Target, a YdhG-like domain-containing protein from Bacillota: MTIEKPKTFQEYIERQDETKKEYLYQMEALLKEVLPDAKEKISWGMPTFYMEKNIIHFAAFKTHIGIYPGAKAIDVFKEDLQEYSTSKGAIRIPYQDPLPKKLIQMIALWCYTNRKKEK

Starting design, a 75-residue minibinder: SRERERRRQLEILRVYLQDFVKHSLIAGKSVGQIVSALEDIRDWVLEEVRGEPRSYIRDVRRLFRETIRDVRALQ

In silico complex, binder last:
Amino acid sequence: MTIEKPKTFQEYIERQDETKKEYLYQMEALLKEVLPDAKEKISWGMPTFYMEKNIIHFAAFKTHIGIYPGAKAIDVFKEDLQEYSTSKGAIRIPYQDPLPKKLIQMIALWCYTNRKKEK
Amino acid sequence: SRERERRRQLEILRVYLQDFVKHSLIAGKSVGQIVSALEDIRDWVLEEVRGEPRSYIRDVRRLFRETIRDVRALQ
């Protein structure tokens, strides 16, 4: 029997180890604060903030949260992100570290305000 | 444009799958466990993209096929 995709942020978070749940709810809350008009949906099995298109995703891993704002956002914020593990499209923050609320909020807002940018 | 957004979304999915595989391996998951999970995610994504252009659906399928093939090659 295949595992069903979680349908809500709550269902996704409640499937995670108990020690991660408060951290993941904090992540949801800080994004909701700056994206109040965006829909919370599950895309590809990941919590996603959506308005006209997917704005930003996050996922729980064993030891860290993964954040997926798209490659351009990471390039724009690369100096602010120097202390974190990053790749072209992902930010990785260990659960041991407090969430960098202001930085994540700036990135999310940038993604939202630049969602219509074209080549 | 819708095509540019599809490209952006496919790139984000690729990055996520790379992380998923890497960190599943670090967590001690077997090749079989990782492949089974990738097949679940693939099925979820394919359901979500029903109605998109056939070329995009083909690109999504190819991404998963290549990811799964690479994982199987680790045996």
């Amino acid at each position: 029997m295949t595992i069903e995709k979680p349908k809500t942020f709550q269902e996704y978070i409640e499937r995670q180890d108990e020690t991660k749940k408060e951290y993941l709810y904090q992540m949801e809350a800080l994004l909701k604060e700056v994206l109040p008009d965006a829909k919370e949906k599950i895309s590809w099995g990941m919590p996603t903030f959506y308005m006209e298109k997917n704005i930003i995703h996050f996922a729980a891993f064993k030891t860290h949260i993964g954040i997926y704002p798209g490659a351009k956002a990471i390039d724009v914020f690369k100096e602010d992100l120097q202390e974190y593990s990053t790749s072209k499209g992902a930010i990785r923050i260990p659960y041991q570290d407090p969430l960098p609320k202001k930085l994540i909020q700036m990135i999310a807002l940038w993604c939202y305000t630049n969602r219509k940018k074209e080549k | 444009s819708r095509e540019r957004e599809r490209r952006r979304q496919l790139e984000i999915l690729r990055v996520y799958l790379q992380d998923f595989v890497k960190h599943s391996l670090i967590a001690g998951k077997s090749v079989g466990q990782i492949v089974s999970a990738l097949e679940d995610i693939r099925d979820w994504v394919l359901e979500e993209v029903r109605g998109e252009p056939r070329s995009y659906i083909r690109d999504v399928r190819r991404l998963f096929r290549e990811t799964i093939r690479d994982v199987r090659a680790l045996q």

The binder meets the target with two helices. On helix 1, binder Q9, I12 and L13 lie against target W44, while binder Y16 sits among target M46, F61 and Y68. Polar contacts flank this patch: binder R8 hydrogen-bonds to the target's backbone, and binder D19 pairs with target R92. Helix 2 covers the target's N-terminal stretch and the loop bearing target W44. The binder has a W44 of its own, on helix 2.

All structures and effects on binding described here are computed predictions, not measurements.

## Mutant 1: I12->E and W44->A

For the mutant with binder edits I12->E and W44->A, the predicted strength of binding shrinks sharply. In the starting design, binder I12 rests on target W44 and G70, and binder W44 on target E4, K5 and G45. The mutant cannot be placed reliably on the target. Burying a charge and removing a large ring could both be costly, but their effects cannot be separated here.

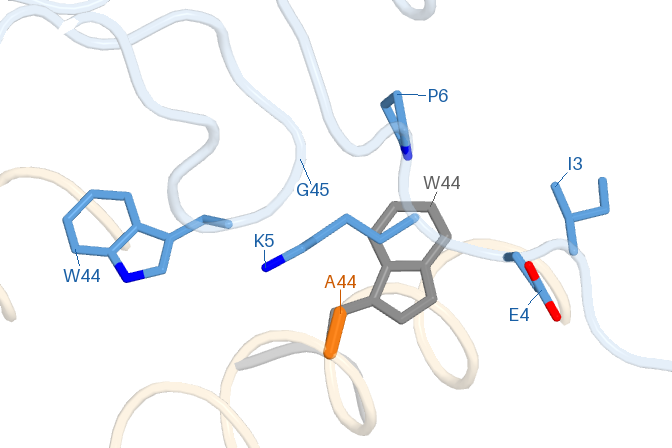
Binder W44->A, overlaid on the earlier pose near target E4, K5 and G45, with the old side chain in gray, the new one in orange and target residues in blue. In every panel, a dashed line is a polar contact in that particular model; the text goes by what most predictions agree on, which may be fewer bonds.

## Mutant 2: Y16->Q

What Y16->Q does, basically, is greatly reduce predicted binding. The binder's tyrosine fits against target M46, F61 and Y68, and with glutamine no dependable binding arrangement emerges. A flexible amide is probably a poor substitute for a ring on this largely nonpolar surface.

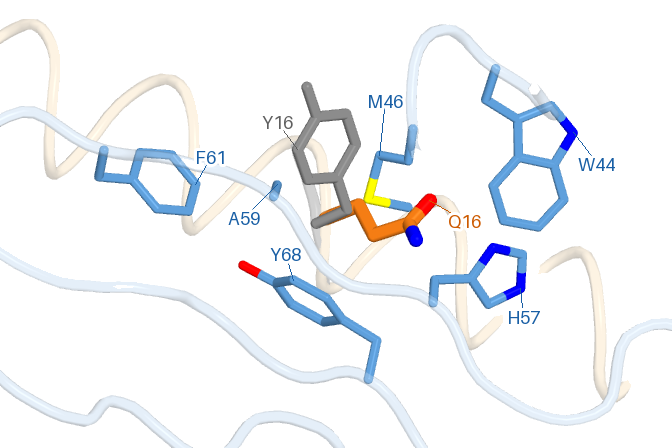
Binder Y16->Q, overlaid on the earlier pose among target M46, F61 and Y68.

## Mutant 3: I12->P

For the I12->P mutant, we'd expect binding to be far weaker than the starting design's. Isoleucine covers target W44 and G70, whereas the proline mutant has no trustworthy position on the target. Proline lacks the backbone NH that a helix needs, so it may distort helix 1 as well as give up that packing.

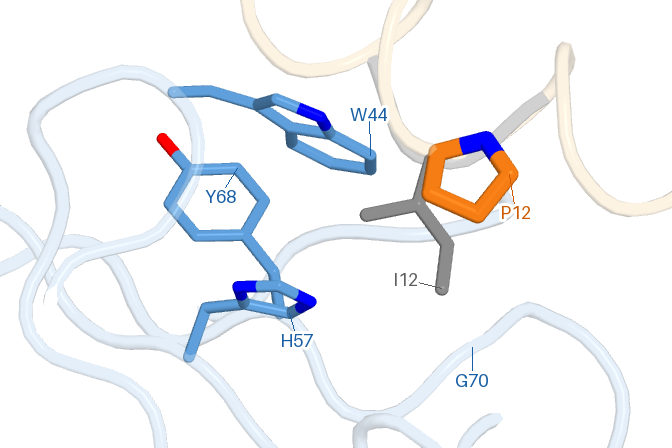
Binder I12->P, overlaid on the earlier pose beside target W44, H57, Y68 and G70.

## Mutant 4: H23->D

Modelling H23->D suggests better binding to the target. The histidine leans on target F61 and H64. Aspartate stays on F61 but moves to target K62 and hydrogen-bonds to its backbone. A short carboxylate suits an exposed backbone NH, which plausibly outweighs the loss of a hydrogen bond between binder S1 and target E118. This becomes the best design so far, and D23 is carried forward.

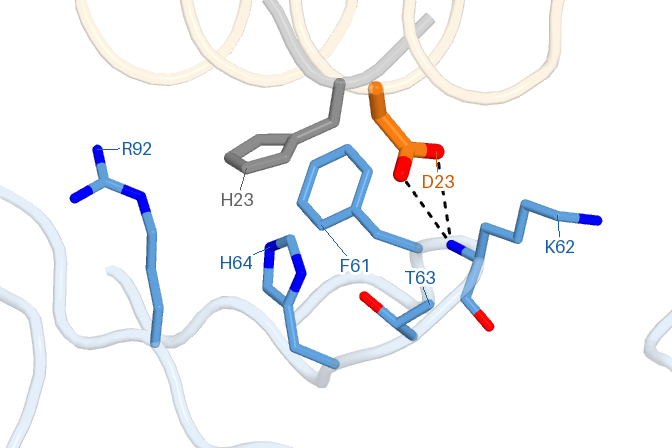
Binder H23->D beside target F61, K62, T63 and H64.

## Mutant 5: D23->V

Binding after D23->V is predicted to be much weaker. Valine still touches target F61, but both the packing against target K62 and the hydrogen bond to its backbone disappear. Nonpolar contact alone seems insufficient beside this loop, and D23 stays.

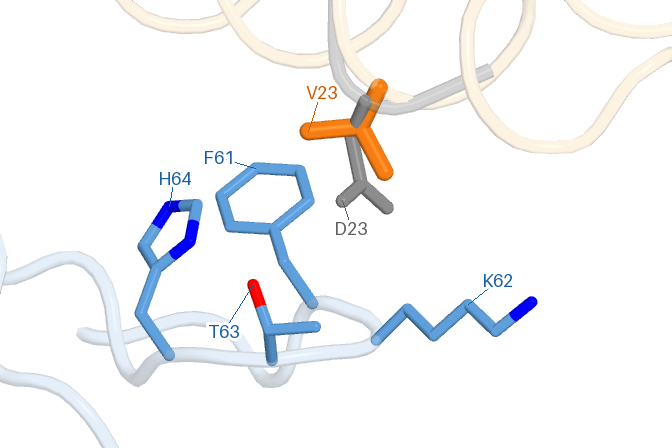
Binder D23->V next to target F61 and K62.

## Mutant 6: I12->H and D40->H

For the mutant combining I12->H and D40->H, the computed strength of binding falls steeply. Binder I12 lies on target W44 and G70, and binder D40 on target T2, but neither histidine holds a lasting contact. The binder shifts, taking its E5 off target K53 and its V15 off target G89 and A90. Together with mutants 1 and 3, this casts suspicion on position 12, though the pair does not isolate it.

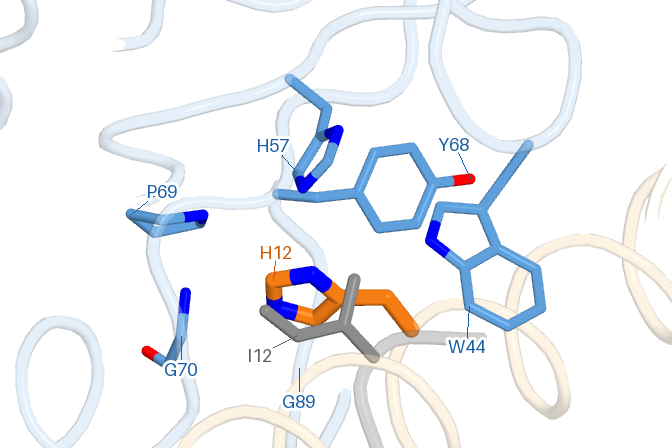
Binder I12->H near target W44, H57, Y68 and G70.

## Mutant 7: V15->G and D40->T

With V15->G and D40->T, we'd expect binding on par with the best design so far. Binder V15 covers target Y68, G89 and A90, while glycine only grazes Y68. Binder position 40 trades target T2 for a faint contact with target I3. Binder D19 also stops packing against target Y68, but binder I12 gains target H57 and Y68, and binder Y16 gains target A59, which may compensate. Neither edit is kept.

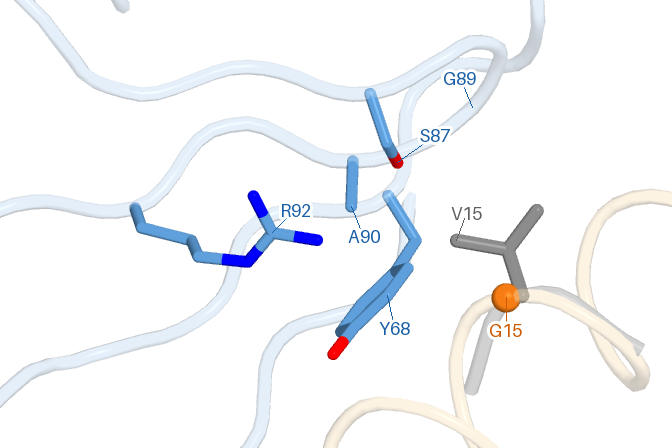
Binder V15->G facing target Y68, G89 and A90.

## Mutant 8: D23->E

Modelling D23->E suggests poorer binding to the target. Glutamate rests on target F61 and H64, as the original histidine does, and misses the backbone of target K62. Binder R8 also loses its hydrogen bond to the backbone of target I55. Since the charge is unchanged, the placement of the carboxylate probably matters.

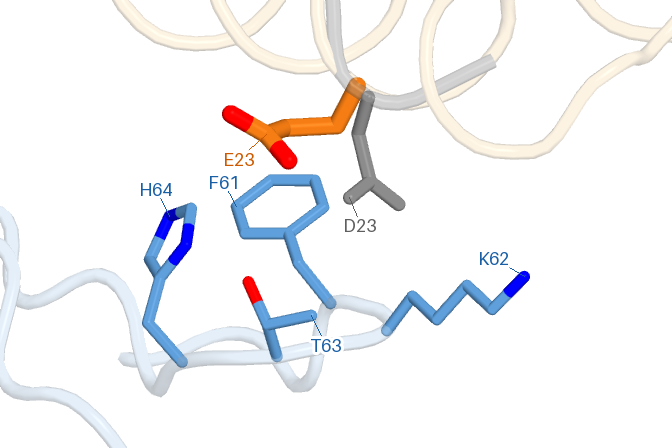
Binder D23->E alongside target F61, K62 and H64.

## Mutant 9: E48->F

Binding after E48->F is expected to be far weaker. Binder E48 forms a salt bridge with target K5, lies against target S43 and W44, and hydrogen-bonds to the latter's backbone. With phenylalanine, no reliable complex is predicted. The ring can supply neither polar interaction and may also be too bulky here.

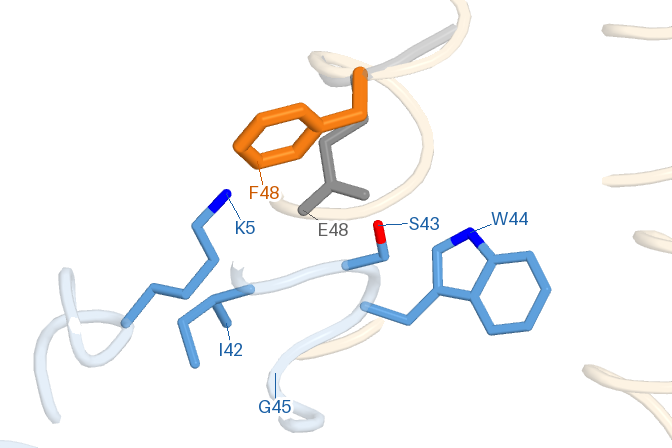
Binder E48->F, overlaid on the earlier pose near target K5, S43 and W44.

## Mutant 10: D19->Y

For the D19->Y mutant, the modelled strength of binding drops a long way. Aspartate hydrogen-bonds to target Y68 and forms a salt bridge with target R92. Tyrosine still touches target F61 and hydrogen-bonds to R92, but gives up the charge pair and the bond to Y68. Nearby, binder V15 loses packing while binder I12 and Y16 gain some. Those gains apparently cannot replace a compact acid.

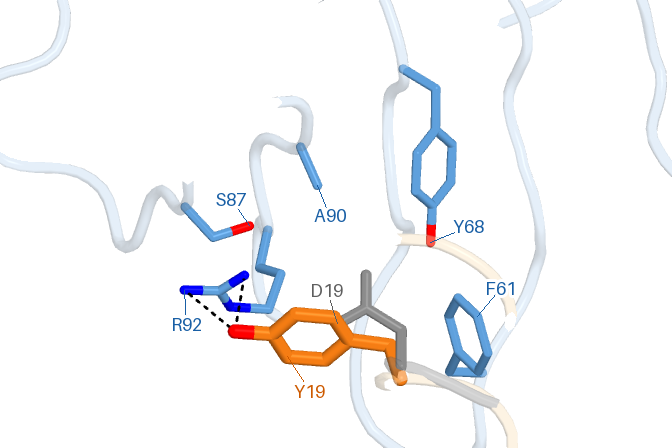
Binder D19->Y among target F61, Y68 and R92.

## Mutant 11: Y16->L

What Y16->L does is cut predicted binding severely. Leucine keeps target M46 and Y68 and picks up target W44, but no longer reaches target F61. Binder E48 gains a hydrogen bond to target S43 without rescuing the design. Read alongside Y16->Q, this suggests that position 16 needs the reach and flat face of a ring, beyond simple hydrophobicity.

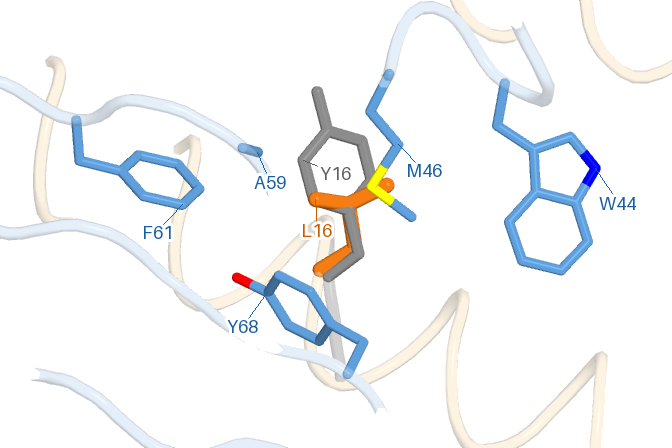
Binder Y16->L among target W44, M46, F61 and Y68.

## Mutant 12: Q9->Y

For the Q9->Y mutant, we'd expect weaker binding than for the best design so far. Tyrosine keeps glutamine's contact with target W44 and adds a hydrogen bond to it, and helix 2 gains contacts too. However, binder R8 loses its hydrogen bonds to the backbone of target N54, I55 and P69. The larger side chain may gain its own contact at a neighbour's expense.

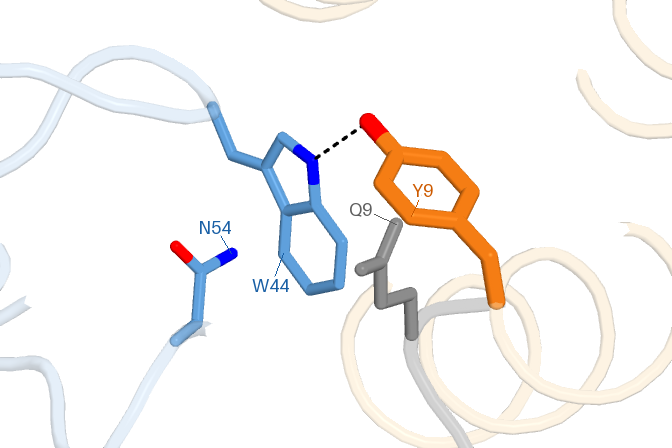
Binder Q9->Y beside target W44 and N54.

## Mutant 13: R8->E and D23->E

Modelling R8->E with D23->E suggests essentially unchanged binding. Binder position 8 swaps its bonds to the target's backbone for a salt bridge with target K72. Binder E23 now reaches the backbone of target K62 and also hydrogen-bonds to target T63 and H64. Binder F20 and A27 gain contacts, while binder E5 and V15 lose some.

Because D23->E alone fares worse, R8->E seems to offset it, perhaps by letting helix 1 settle differently. Neither edit is carried forward.

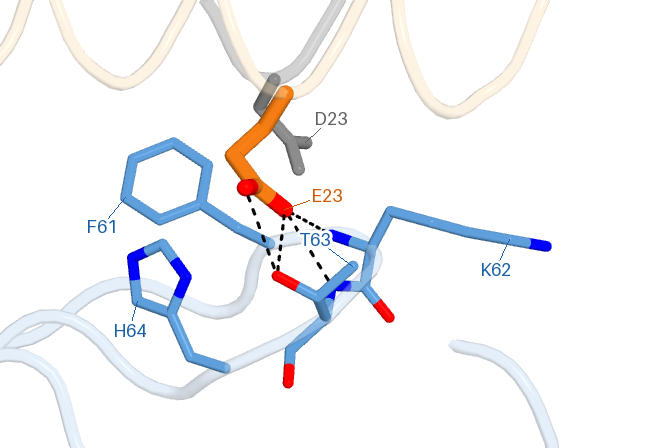
Binder D23->E in the double mutant, with target F61, K62, T63 and H64.

## Mutant 14: V45->A

Binding after V45->A is predicted to be stronger. Both side chains touch target W44, so the differences lie nearby. Binder Q9 switches from packing against that tryptophan to hydrogen-bonding with it, and binder I12 trades it for target H57. Binder Y16 gains target A59, while binder D19 loses its packing on target Y68.

Alanine may leave the target's tryptophan more room, and it also favors a helix more than valine does. This is now the best design so far, carrying D23 and A45.

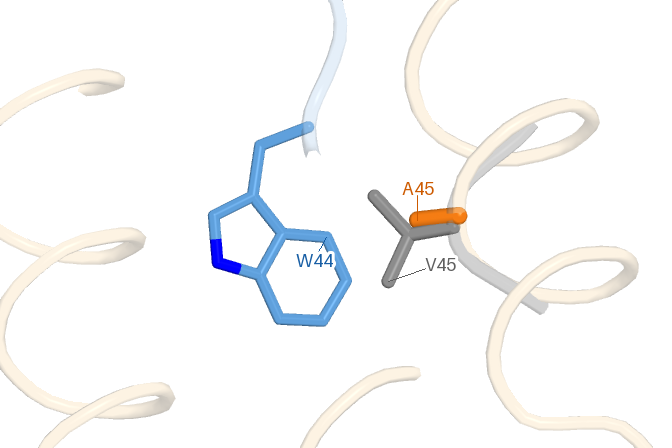
Binder V45->A against target W44.

## Mutant 15: E48->D

For the E48->D mutant, the predicted strength of binding persists. Aspartate gives up glutamate's contacts with target S43, but keeps the hydrogen bond to the backbone of target W44 and forms a salt bridge with target K5. Set against E48->F, this implies that the carboxylate matters more than the length of the side chain. The design retains E48.

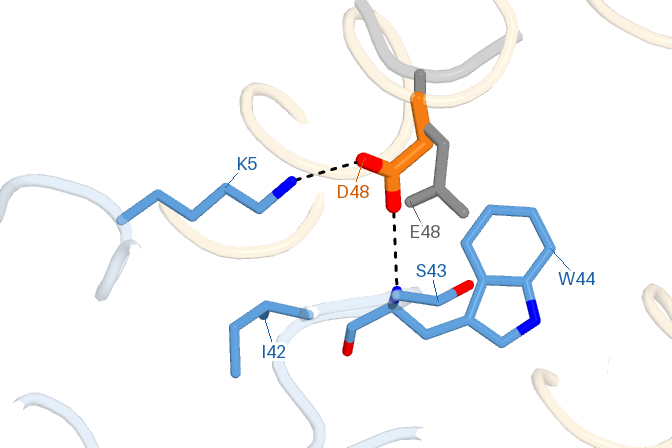
Binder E48->D near target K5, S43 and W44.

## Mutant 16: Q9->D and D40->I

What Q9->D and D40->I do together is boost predicted binding. Binder D9 keeps the hydrogen bond to target N54 and bonds to target W44 through its own backbone. Binder I40 rests on target I3, giving up aspartate's hydrogen bond there and its contact with target T2. Target R115 now forms a salt bridge with binder E5, though it also lies close to the like charge of binder R8.

Either a shorter polar residue at position 9 or a nonpolar partner for target I3 could account for the gain. Both edits join the best design so far.

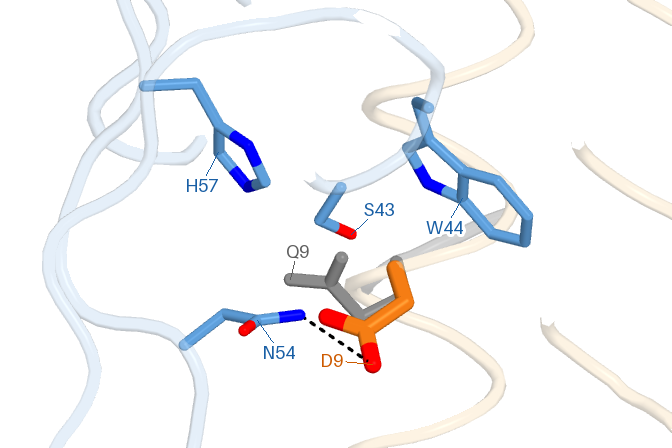
Binder Q9->D beside target W44, N54 and H57.

## Mutant 17: D9->E and W44->F

With binder edits D9->E and W44->F, we'd expect binding to be weaker than that of the best design so far. Glutamate hydrogen-bonds to target H57 as well as target W44 and N54. Meanwhile, the binder's tryptophan spans target M1, I3, E4, K5, P6 and G45 and bonds to the I3 backbone, whereas phenylalanine keeps only E4 and K5. Binder I41 also loses target M1. The smaller ring, which has no NH, is a plausible cause, but neither edit is tested alone.

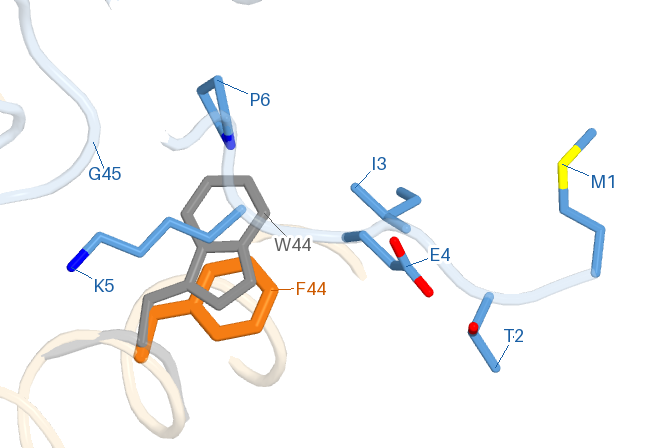
Binder W44->F along target M1, I3, E4, K5 and P6.

## Mutant 18: R8->W

Modelling R8->W suggests about the same binding to the target. Arginine hydrogen-bonds to the backbone of target N54, I55 and P69, but sits near the positive charge of target R115. Tryptophan instead lies across target N54, H57, P69 and G70, and binder R4 and I12 gain contacts. Extra packing and less repulsion may balance the lost hydrogen bonds. R8 stays.

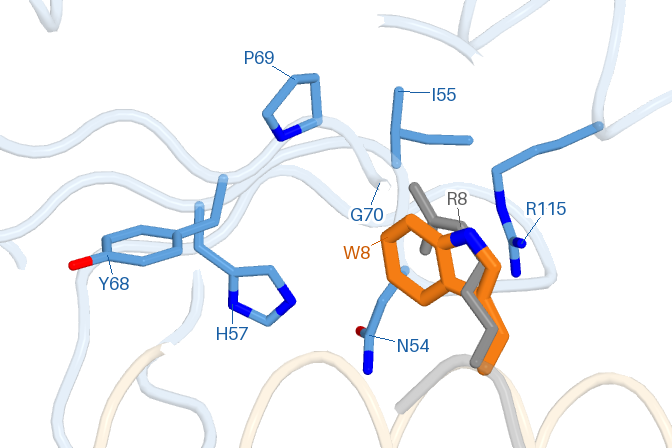
Binder R8->W among target N54, H57, P69 and R115.

## The final design

The best design overall is mutant 16, which carries H23->D, V45->A, Q9->D and D40->I. It is predicted to bind far better than the starting design, and its interface is modelled with confidence.

Final sequence: SRERERRRDLEILRVYLQDFVKDSLIAGKSVGQIVSALEIIRDWALEEVRGEPRSYIRDVRRLFRETIRDVRALQ

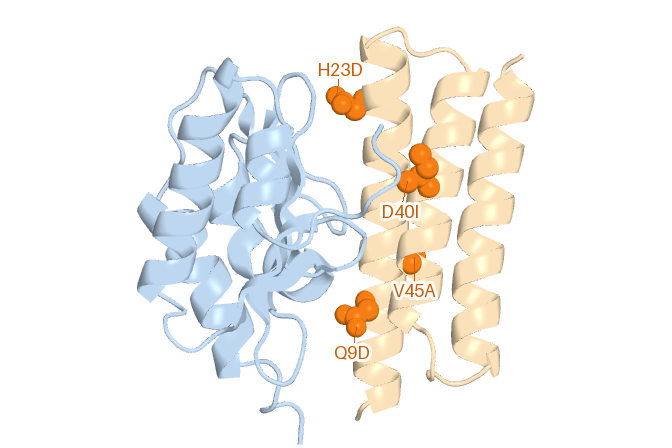
The whole final complex, with the target in pale blue, the binder in pale orange and the side chains that differ from the start as orange spheres.

## What this target wants

On helix 1, the predictions favor a nonpolar centre: binder I12 against target H57 and G70, and an aromatic Y16 spanning target M46, F61 and Y68. Beside it they favor short acids, with binder D19 engaging target Y68 and R92, and binder D23 reaching the backbone of target K62. Binder position 8 is more permissive, accepting tryptophan for arginine, and position 15 tolerates glycine in a double mutant.

On helix 2, they favor a small residue at position 45 against target W44, and either acid at position 48 to bond to that residue's backbone. Keeping binder W44 against the target's N-terminal stretch looks advisable, though the evidence comes only from paired edits. Binder D9 and I40 are favored as a pair, facing target N54 and I3 respectively.

The predictions argue against proline at binder position 12, and less certainly against glutamate or histidine there. They also disfavor losing the ring at 16, placing bulky aromatics at 9, 19 or 48, and making any edit at 23 that gives up the bond to the backbone of target K62.